Student: The target is UPF0102 protein SAMN05444391_1363 from Thermocrinis, or possibly one domain of it: MSTSKKGRLFEELAVRYLESLGYRILCRNYHCRYSEIDIVAQDGSCLVFVEVKGSNTSCDPLEKVDKRKVQRLLACAEMFLQNHPADECRVDIIVVHKGRLSHIKGVELF

The starting binder is a nanobody, numbered sequentially rather than by an antibody scheme: QVQLVETGGGLVQPGGSLRLSCTASGFTSSIGARTWYRQAPGKQRELVAVISNYIPNINYTDSVRGRFTISRDNTKNMVYLQMNSLKPEDTAVYYCNVRGTSSWGQGTQVTVSS

Predicted complex (target, then binder):
């Protein structure tokens, strides 16, 4: 995920949205070696790893995620879970497009 | 919620081999590292082996190093423990677990009788 000015705005919108749903924000920009997780949150007892995306000019809403990028994200999630025990977890994607926010809950491995 | 099933235990003579299998379900099992533990009668549960999902990290307790091999098959969401050169002190109930969770299976009995 880019750390551009626009990306920081999208992450702030995502955080506000998640908090409005009652999620507790545990960490922002969690770093593990060569990657980071944009937002780590809790939805009740469920640990939620959140990726925030801006919609670009591409017409492919199911843009395939780079397998290496996915593996690095999941490595960070593995490390987080080891240090923050939880019996349930999931990966969510938040897409921001023209000020509109779409929340994709429980994405299975890309 | 993680659900775990261990299979492959049995009775074997010293020097023999067994292969244990662990099936795990639930999304958290695709994140957390897989571990094998064992518990002998009257003893505390001890770590045997760990295999990470996304980092090339495999580790063993000293008493089994060189004799036991942990491996995984991600297409079947299976983790294995190949146990060679078995000794009476390996007798225990063997459990698998997803690291970071409180979920445990019923375990599988391994008995090495002289």
């Amino acid at each position: 995920m880019s750390t551009s000015k626009k990306g920081r705005l999208f992450e702030e919108l995502a955080v506000r949205y998640l908090e409005s749903l009652g999620y507790r924000i545990l960490c922002r920009n969690y770093h593990c070696r060569y990657s980071e997780i944009d937002i780590v949150a809790q939805d009740g007892s469920c640990l939620v790893f959140v990726e925030v995306k801006g919609s670009n000019t591409s017409c492919d809403p199911l843009e395939k995620v780079d397998k290496r990028k996915v593996q690095r994200l999941l490595a960070c999630a593995e490390m987080f879970l080891q240090n923050h025990p939880a019996d349930e977890c999931r990966v969510d994607i938040i897409v921001v497009h023209k000020g509109r926010l779409s929340h994709i809950k429980g994405v299975e491995l890309f | 919620q993680v659900q775990l099933v261990e299979t492959g235990g049995g009775l074997v003579q010293p020097g023999g081999s067994l292969r244990l299998s662990c099936t795990a379900s639930g999304f958290t099992s695709s994140i957390g590292a897989r571990t094998w533990y064992r518990q002998a009668p009257g003893k505390q549960r001890e770590l045997v082996a760990v295999i990470s999902n996304y980092i090339p990290n495999i580790n063993y307790t000293d008493s089994v190093r060189g004799r036991f091999t942990i491996s995984r098959d991600n297409t079947k969401n299976m983790v294995y423990l190949q146990m060679n050169s078995l000794k009476p002190e390996d007798t225990a109930v063997y459990y698998c677990n997803v690291r970071g969770t409180s979920s445990w299976g019923q375990g599988t009995q391994v008995t090495v009788s002289s």

Where do they meet?

Tutor: The site spans a target helix, from Gln71 to Gln82, and the loop and strand that follow, through Val91. The binder's CDR1 lies against both helix and strand, CDR2 hydrogen-bonds to target Glu78, and CDR3 reaches target Gln82, Ala86 and Asp87. All structures and binding effects here are computed estimates that only experiments could confirm. Each mutant is compared with the reference, the best design so far.

Student: What does p.Thr101Ser do in CDR3?

Tutor: It is predicted to be harmful. Binder Thr101 packs against target Asp87, whereas the serine mutant cannot be placed reliably on the target. Serine keeps the hydroxyl but lacks the methyl, which may provide packing or steady the loop.

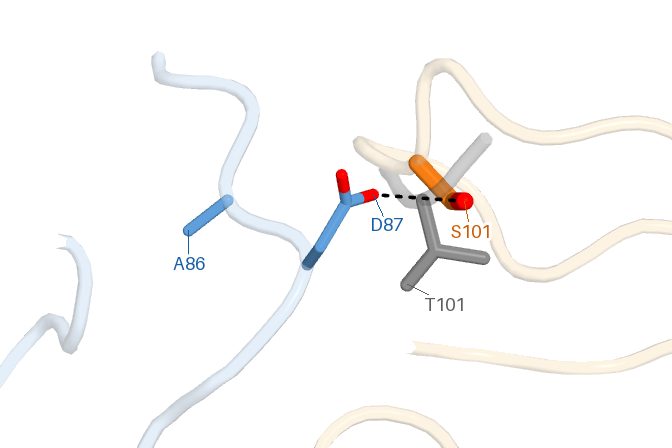
The p.Thr101Ser edit near target Ala86 and Asp87, with the old side chain gray, the new one orange and target residues blue. Throughout, dashed lines are the polar contacts of just the one model drawn; some don't hold up in repeat predictions, and the text doesn't count them.

Student: What about p.Tyr54Trp in CDR2?

Tutor: This edit is predicted to be helpful, and the mutant becomes the reference. Binder Tyr54 rests on target Gln71, Leu74 and Ala75, and its backbone hydrogen-bonds to Glu78. Tryptophan keeps all of that and also reaches target Phe110. Its larger ring system probably covers this mostly nonpolar patch more fully.

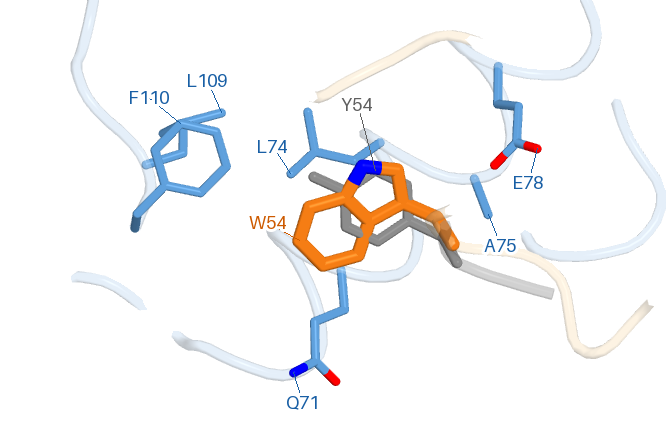
The p.Tyr54Trp edit with target Gln71, Leu74, Ala75, Glu78 and Phe110.

Student: And p.Trp54Ser at the same position?

Tutor: That is predicted to be harmful, so tryptophan stays. Serine retains contact with target Ala75 and Glu78 and hydrogen-bonds to the Leu74 backbone, but gives up packing on Gln71, Leu74 and Phe110. Elsewhere, binder Ile31 gains target Phe49, while binder Phe27 and Ile55 lose contacts. A new hydrogen bond apparently cannot replace the broad ring.

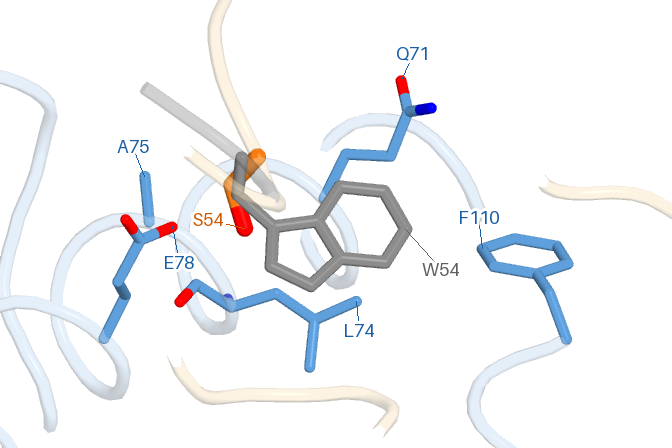
The p.Trp54Ser edit with target Gln71, Leu74, Ala75, Glu78 and Phe110.

Student: How does p.Gly100Phe fare in CDR3?

Tutor: It too is predicted to be harmful. Binder Gly100 makes a backbone-to-backbone hydrogen bond with target Ala86. With phenylalanine the binder shifts, and the ring settles against target Phe49, Leu74, Ala77 and Cys89 through Val91. Binder Arg99 gains a salt bridge to target Glu78, but the Ala86 bond disappears and binder Phe27 loses its hold on the strand. The new contacts seem to cost a better arrangement.

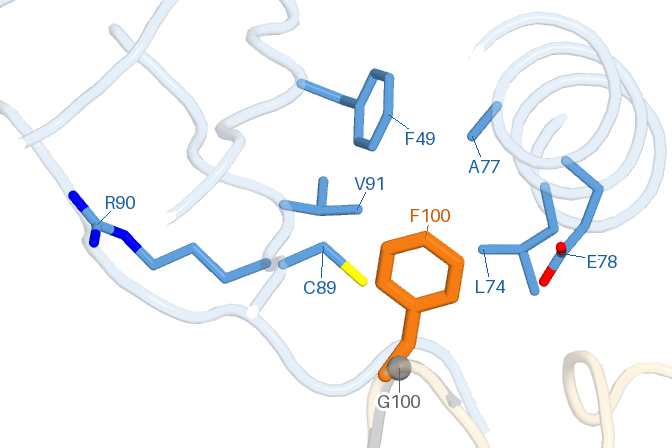
The p.Gly100Phe edit, with the old binder laid onto the new pose, near target Phe49, Leu74, Ala77 and Cys89 through Val91.

Student: What happens with p.Gly32Tyr in CDR1?

Tutor: The edit is predicted to be very harmful. Binder Gly32 only grazes target Glu78 and Leu81, and with tyrosine there is no dependable model of the complex. The gap beside the helix may be too narrow for a ring.

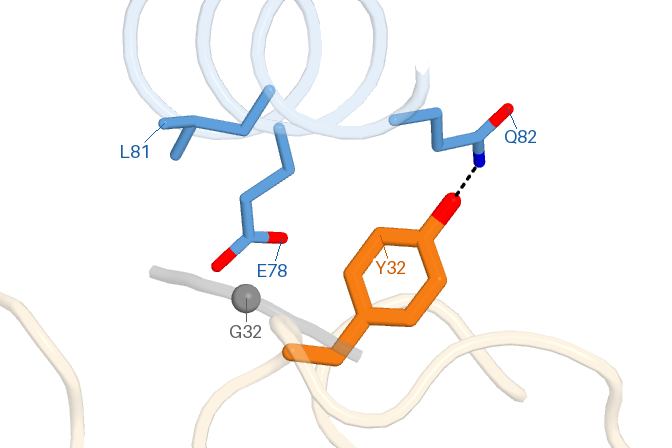
The p.Gly32Tyr edit near target Glu78, Leu81 and Gln82.

Student: And p.Ser102Glu in CDR3?

Tutor: This one is also predicted to be strongly harmful. Binder Ser102 hydrogen-bonds to target Asp87 through both backbone and side chain, while the mutant's placement is uncertain. Glutamate replaces a hydroxyl donor with a negative charge, which would probably repel the aspartate.

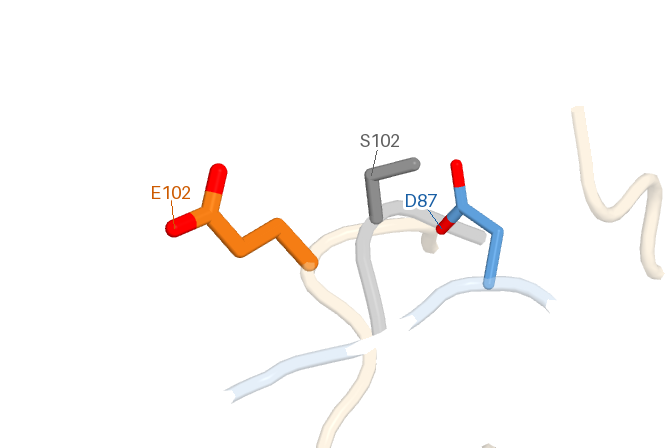
The p.Ser102Glu edit beside target Asp87.

Student: How about p.Gly32Ile?

Tutor: It is predicted to be severely harmful. Glycine's light touch on target Glu78 and Leu81 gives way to a complex that cannot be modelled with confidence. Isoleucine branches right next to the backbone, so it could crowd the helix or distort CDR1.

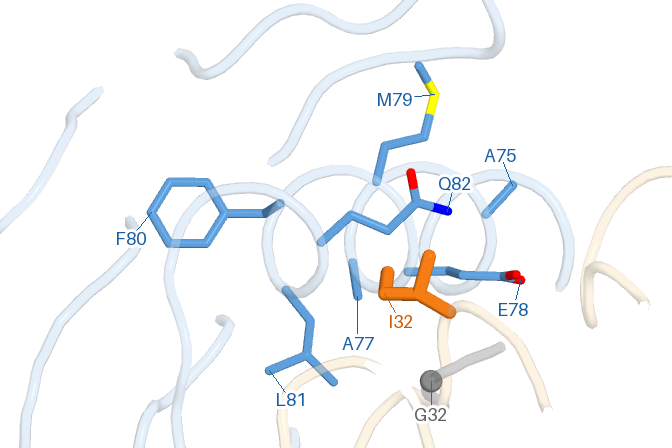
The p.Gly32Ile edit, laid onto the earlier design's pose, near target Ala77, Glu78, Leu81 and Gln82.

Student: What does p.Ile55Pro do in CDR2?

Tutor: Proline here is predicted to be highly harmful. In the reference, binder Ile55 packs against target Tyr34, Glu78 and Met79; the mutant has no convincing docked position. Proline shortens the side chain, removes the backbone NH and restricts the loop, any of which could upset CDR2's fit around target Glu78.

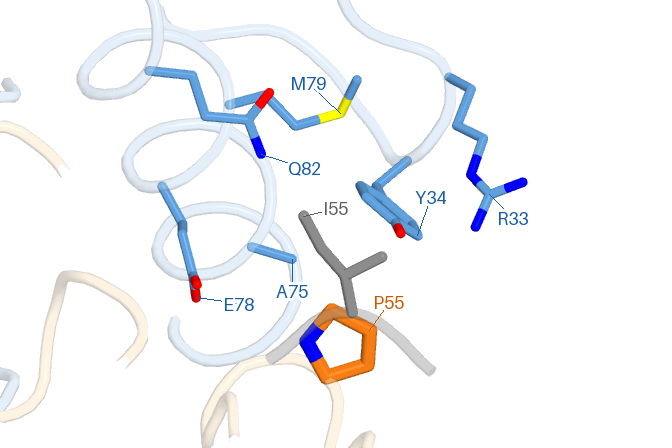
The p.Ile55Pro edit near target Tyr34, Ala75, Glu78 and Met79.

Student: And p.Thr28Ile in CDR1?

Tutor: It is predicted to be helpful, and joins Trp54 in the reference. Binder Thr28 touches target Cys89 and hydrogen-bonds to its backbone. Isoleucine gives up that bond but packs across target Leu81, Ala86, Asp87, Glu88 and Cys89. Binder Ile31 trades target Cys89 for Leu81, and binder Pro56 loses target Tyr34. The wider packing seems to outweigh the losses.

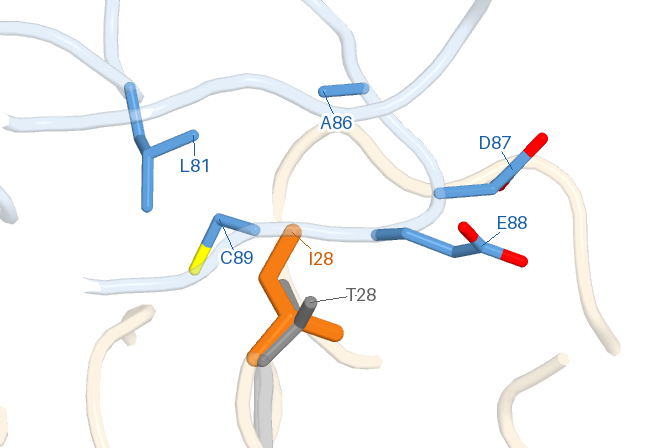
The p.Thr28Ile edit with target Leu81, Ala86, Asp87, Glu88 and Cys89.

Student: What about its neighbour, with p.Phe27Lys?

Tutor: That edit is predicted to be harmful. Binder Phe27 lies on target Cys89, Arg90, Val91 and Phe110. Lysine merely brushes target Cys89, Arg90 and Gly106 through Glu108. A flexible, charged chain is probably a poor substitute for a flat hydrophobic ring on this surface.

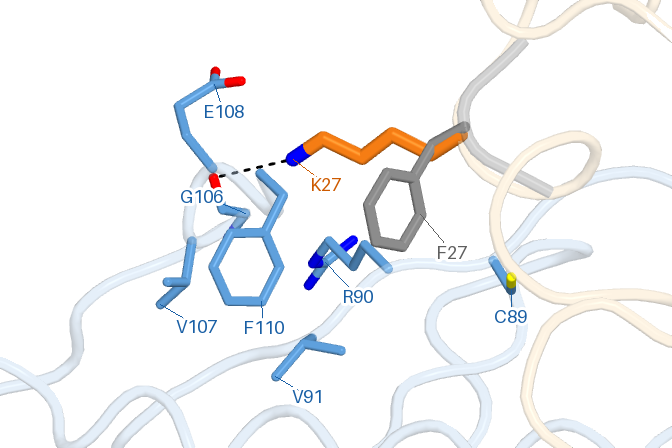
The p.Phe27Lys edit near target Cys89 through Val91, Gly106 through Glu108, and Phe110.

Student: How does p.Gly32Leu fare?

Tutor: Leucine is predicted to be very harmful. Where glycine sits lightly against target Glu78 and Leu81, this side chain leaves the binder without a trustworthy placement. It branches farther out than isoleucine, so overall bulk looks like the shared problem.

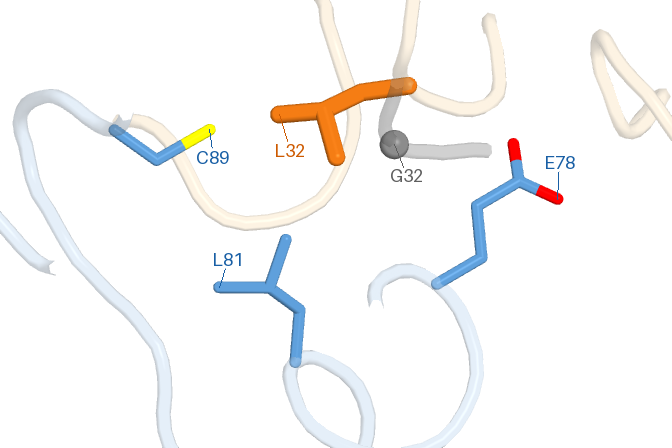
The p.Gly32Leu edit near target Glu78, Leu81 and Cys89.

Student: And p.Gly32Ala?

Tutor: Alanine is predicted to be helpful, and is carried into the reference alongside Ile28 and Trp54. Like glycine, it only skims target Glu78 and Leu81, so its own contacts do not explain the gain. However, binder Ile31 regains target Cys89, and binder Pro56 regains target Tyr34. A methyl may steady the loop while fitting where larger groups cannot.

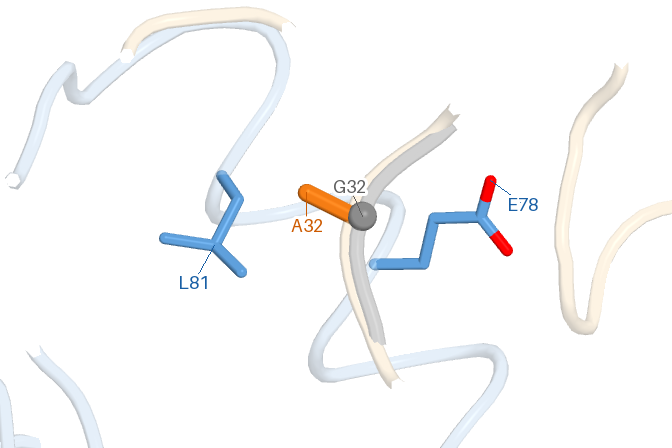
The p.Gly32Ala edit beside target Glu78 and Leu81.

Student: What does p.Asn53Ala do in CDR2?

Tutor: It is predicted to be harmless, about level with the reference, which keeps asparagine. Binder residue 53 hydrogen-bonds to target Glu78 through its backbone in both designs, which probably explains why trimming the side chain matters so little.

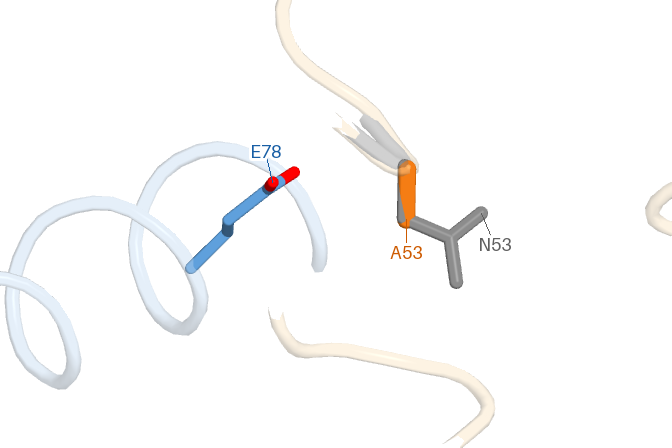
The p.Asn53Ala edit beside target Glu78.

Student: How about p.Ile31Val in CDR1?

Tutor: This is predicted to be severely harmful. Binder Ile31 nestles among target Leu74, Ala77, Glu78, Leu81 and Cys89, between helix and strand. With valine, no reliable binding arrangement emerges. Valine is just one carbon smaller, so the fit may depend on isoleucine's full reach.

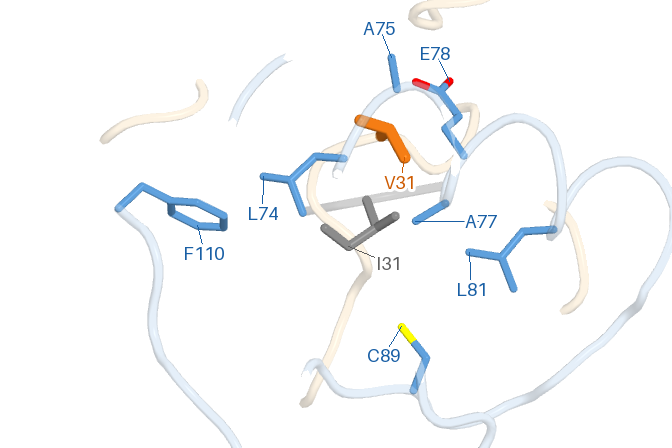
The p.Ile31Val edit, laid onto the earlier design's pose, near target Leu74, Ala77, Glu78, Leu81 and Cys89.

Student: And p.Ile31Thr?

Tutor: Threonine is likewise predicted to be very harmful. Isoleucine's packing between the target's helix and strand again gives way to an uncertain complex. Threonine is as short as valine and adds a hydroxyl in a largely nonpolar spot. Since valine fares badly too, lost length may be explanation enough.

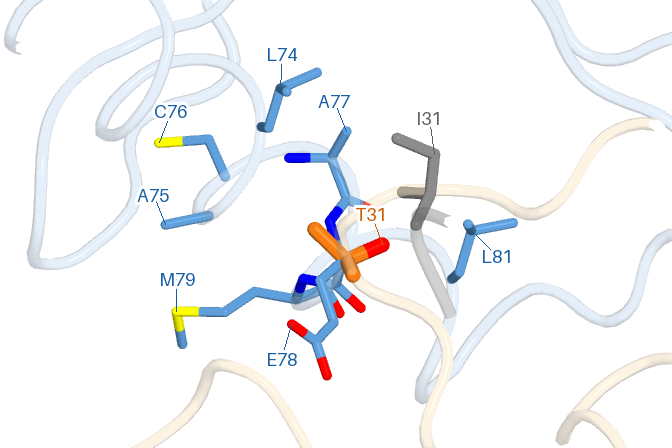
The p.Ile31Thr edit, laid onto the earlier design's pose, near target Leu74, Ala77, Glu78 and Leu81.

Student: What happens with p.Ala33Arg in CDR1?

Tutor: It is predicted to be strongly harmful. Binder Ala33 makes only glancing contact with target Glu78, and the arginine mutant cannot be positioned with any certainty. The charges are complementary, but such a long side chain may lack room or disturb CDR2's hydrogen bonds to that glutamate.

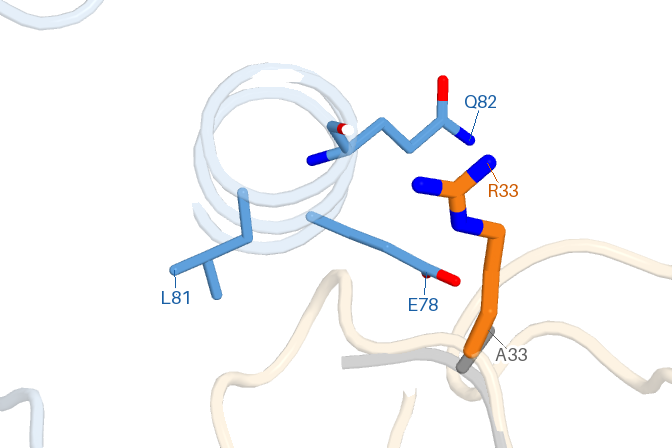
The p.Ala33Arg edit, laid onto the earlier design's pose, near target Glu78, Leu81 and Gln82.

Student: Which design comes out best overall?

Tutor: The one carrying p.Thr28Ile/p.Gly32Ala/p.Tyr54Trp. It is predicted to be far better than the starting nanobody, and its interface is modelled with confidence.

Its sequence is: QVQLVETGGGLVQPGGSLRLSCTASGFISSIAARTWYRQAPGKQRELVAVISNWIPNINYTDSVRGRFTISRDNTKNMVYLQMNSLKPEDTAVYYCNVRGTSSWGQGTQVTVSS

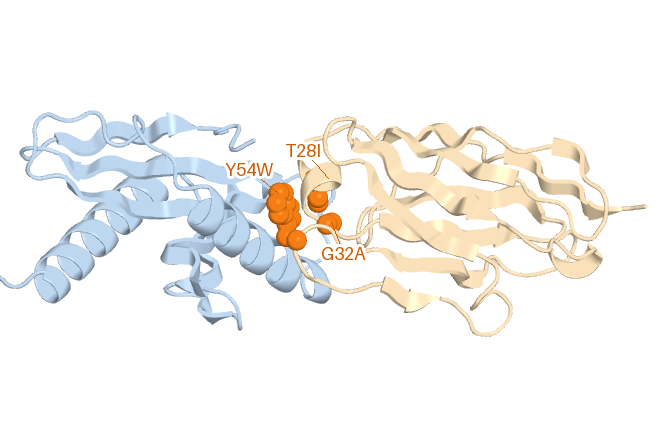
The whole final complex, with the target pale blue, the binder pale orange and the side chains that differ from the start as orange spheres.

Student: So what does this target want from a binder?

Tutor: The predictions favor hydrophobic packing along the target's helix and strand, with hydrogen bonds to its acidic residues. In CDR1, that means an aromatic ring at 27 against target Val91 and Phe110, isoleucine at 28 across target Leu81 and the adjoining loop, and isoleucine at 31 between helix and strand. Binder positions 32 and 33 suit a small residue, alanine in both cases.

In CDR2, they favor a large aromatic at 54, reaching from target Leu74 to Phe110, and isoleucine at 55 against target Tyr34 and Met79. Binder Ser52 and the backbone of residues 53 through 55 hydrogen-bond to target Glu78, while the side chain at 53 appears dispensable. In CDR3, they favor keeping Gly100, with Thr101 and Ser102 against target Asp87.

They argue against bulk at binder positions 32, 33 and 100, shorter side chains at 31, 54 and 101, lysine at 27, proline at 55, and a negative charge at 102, facing target Asp87.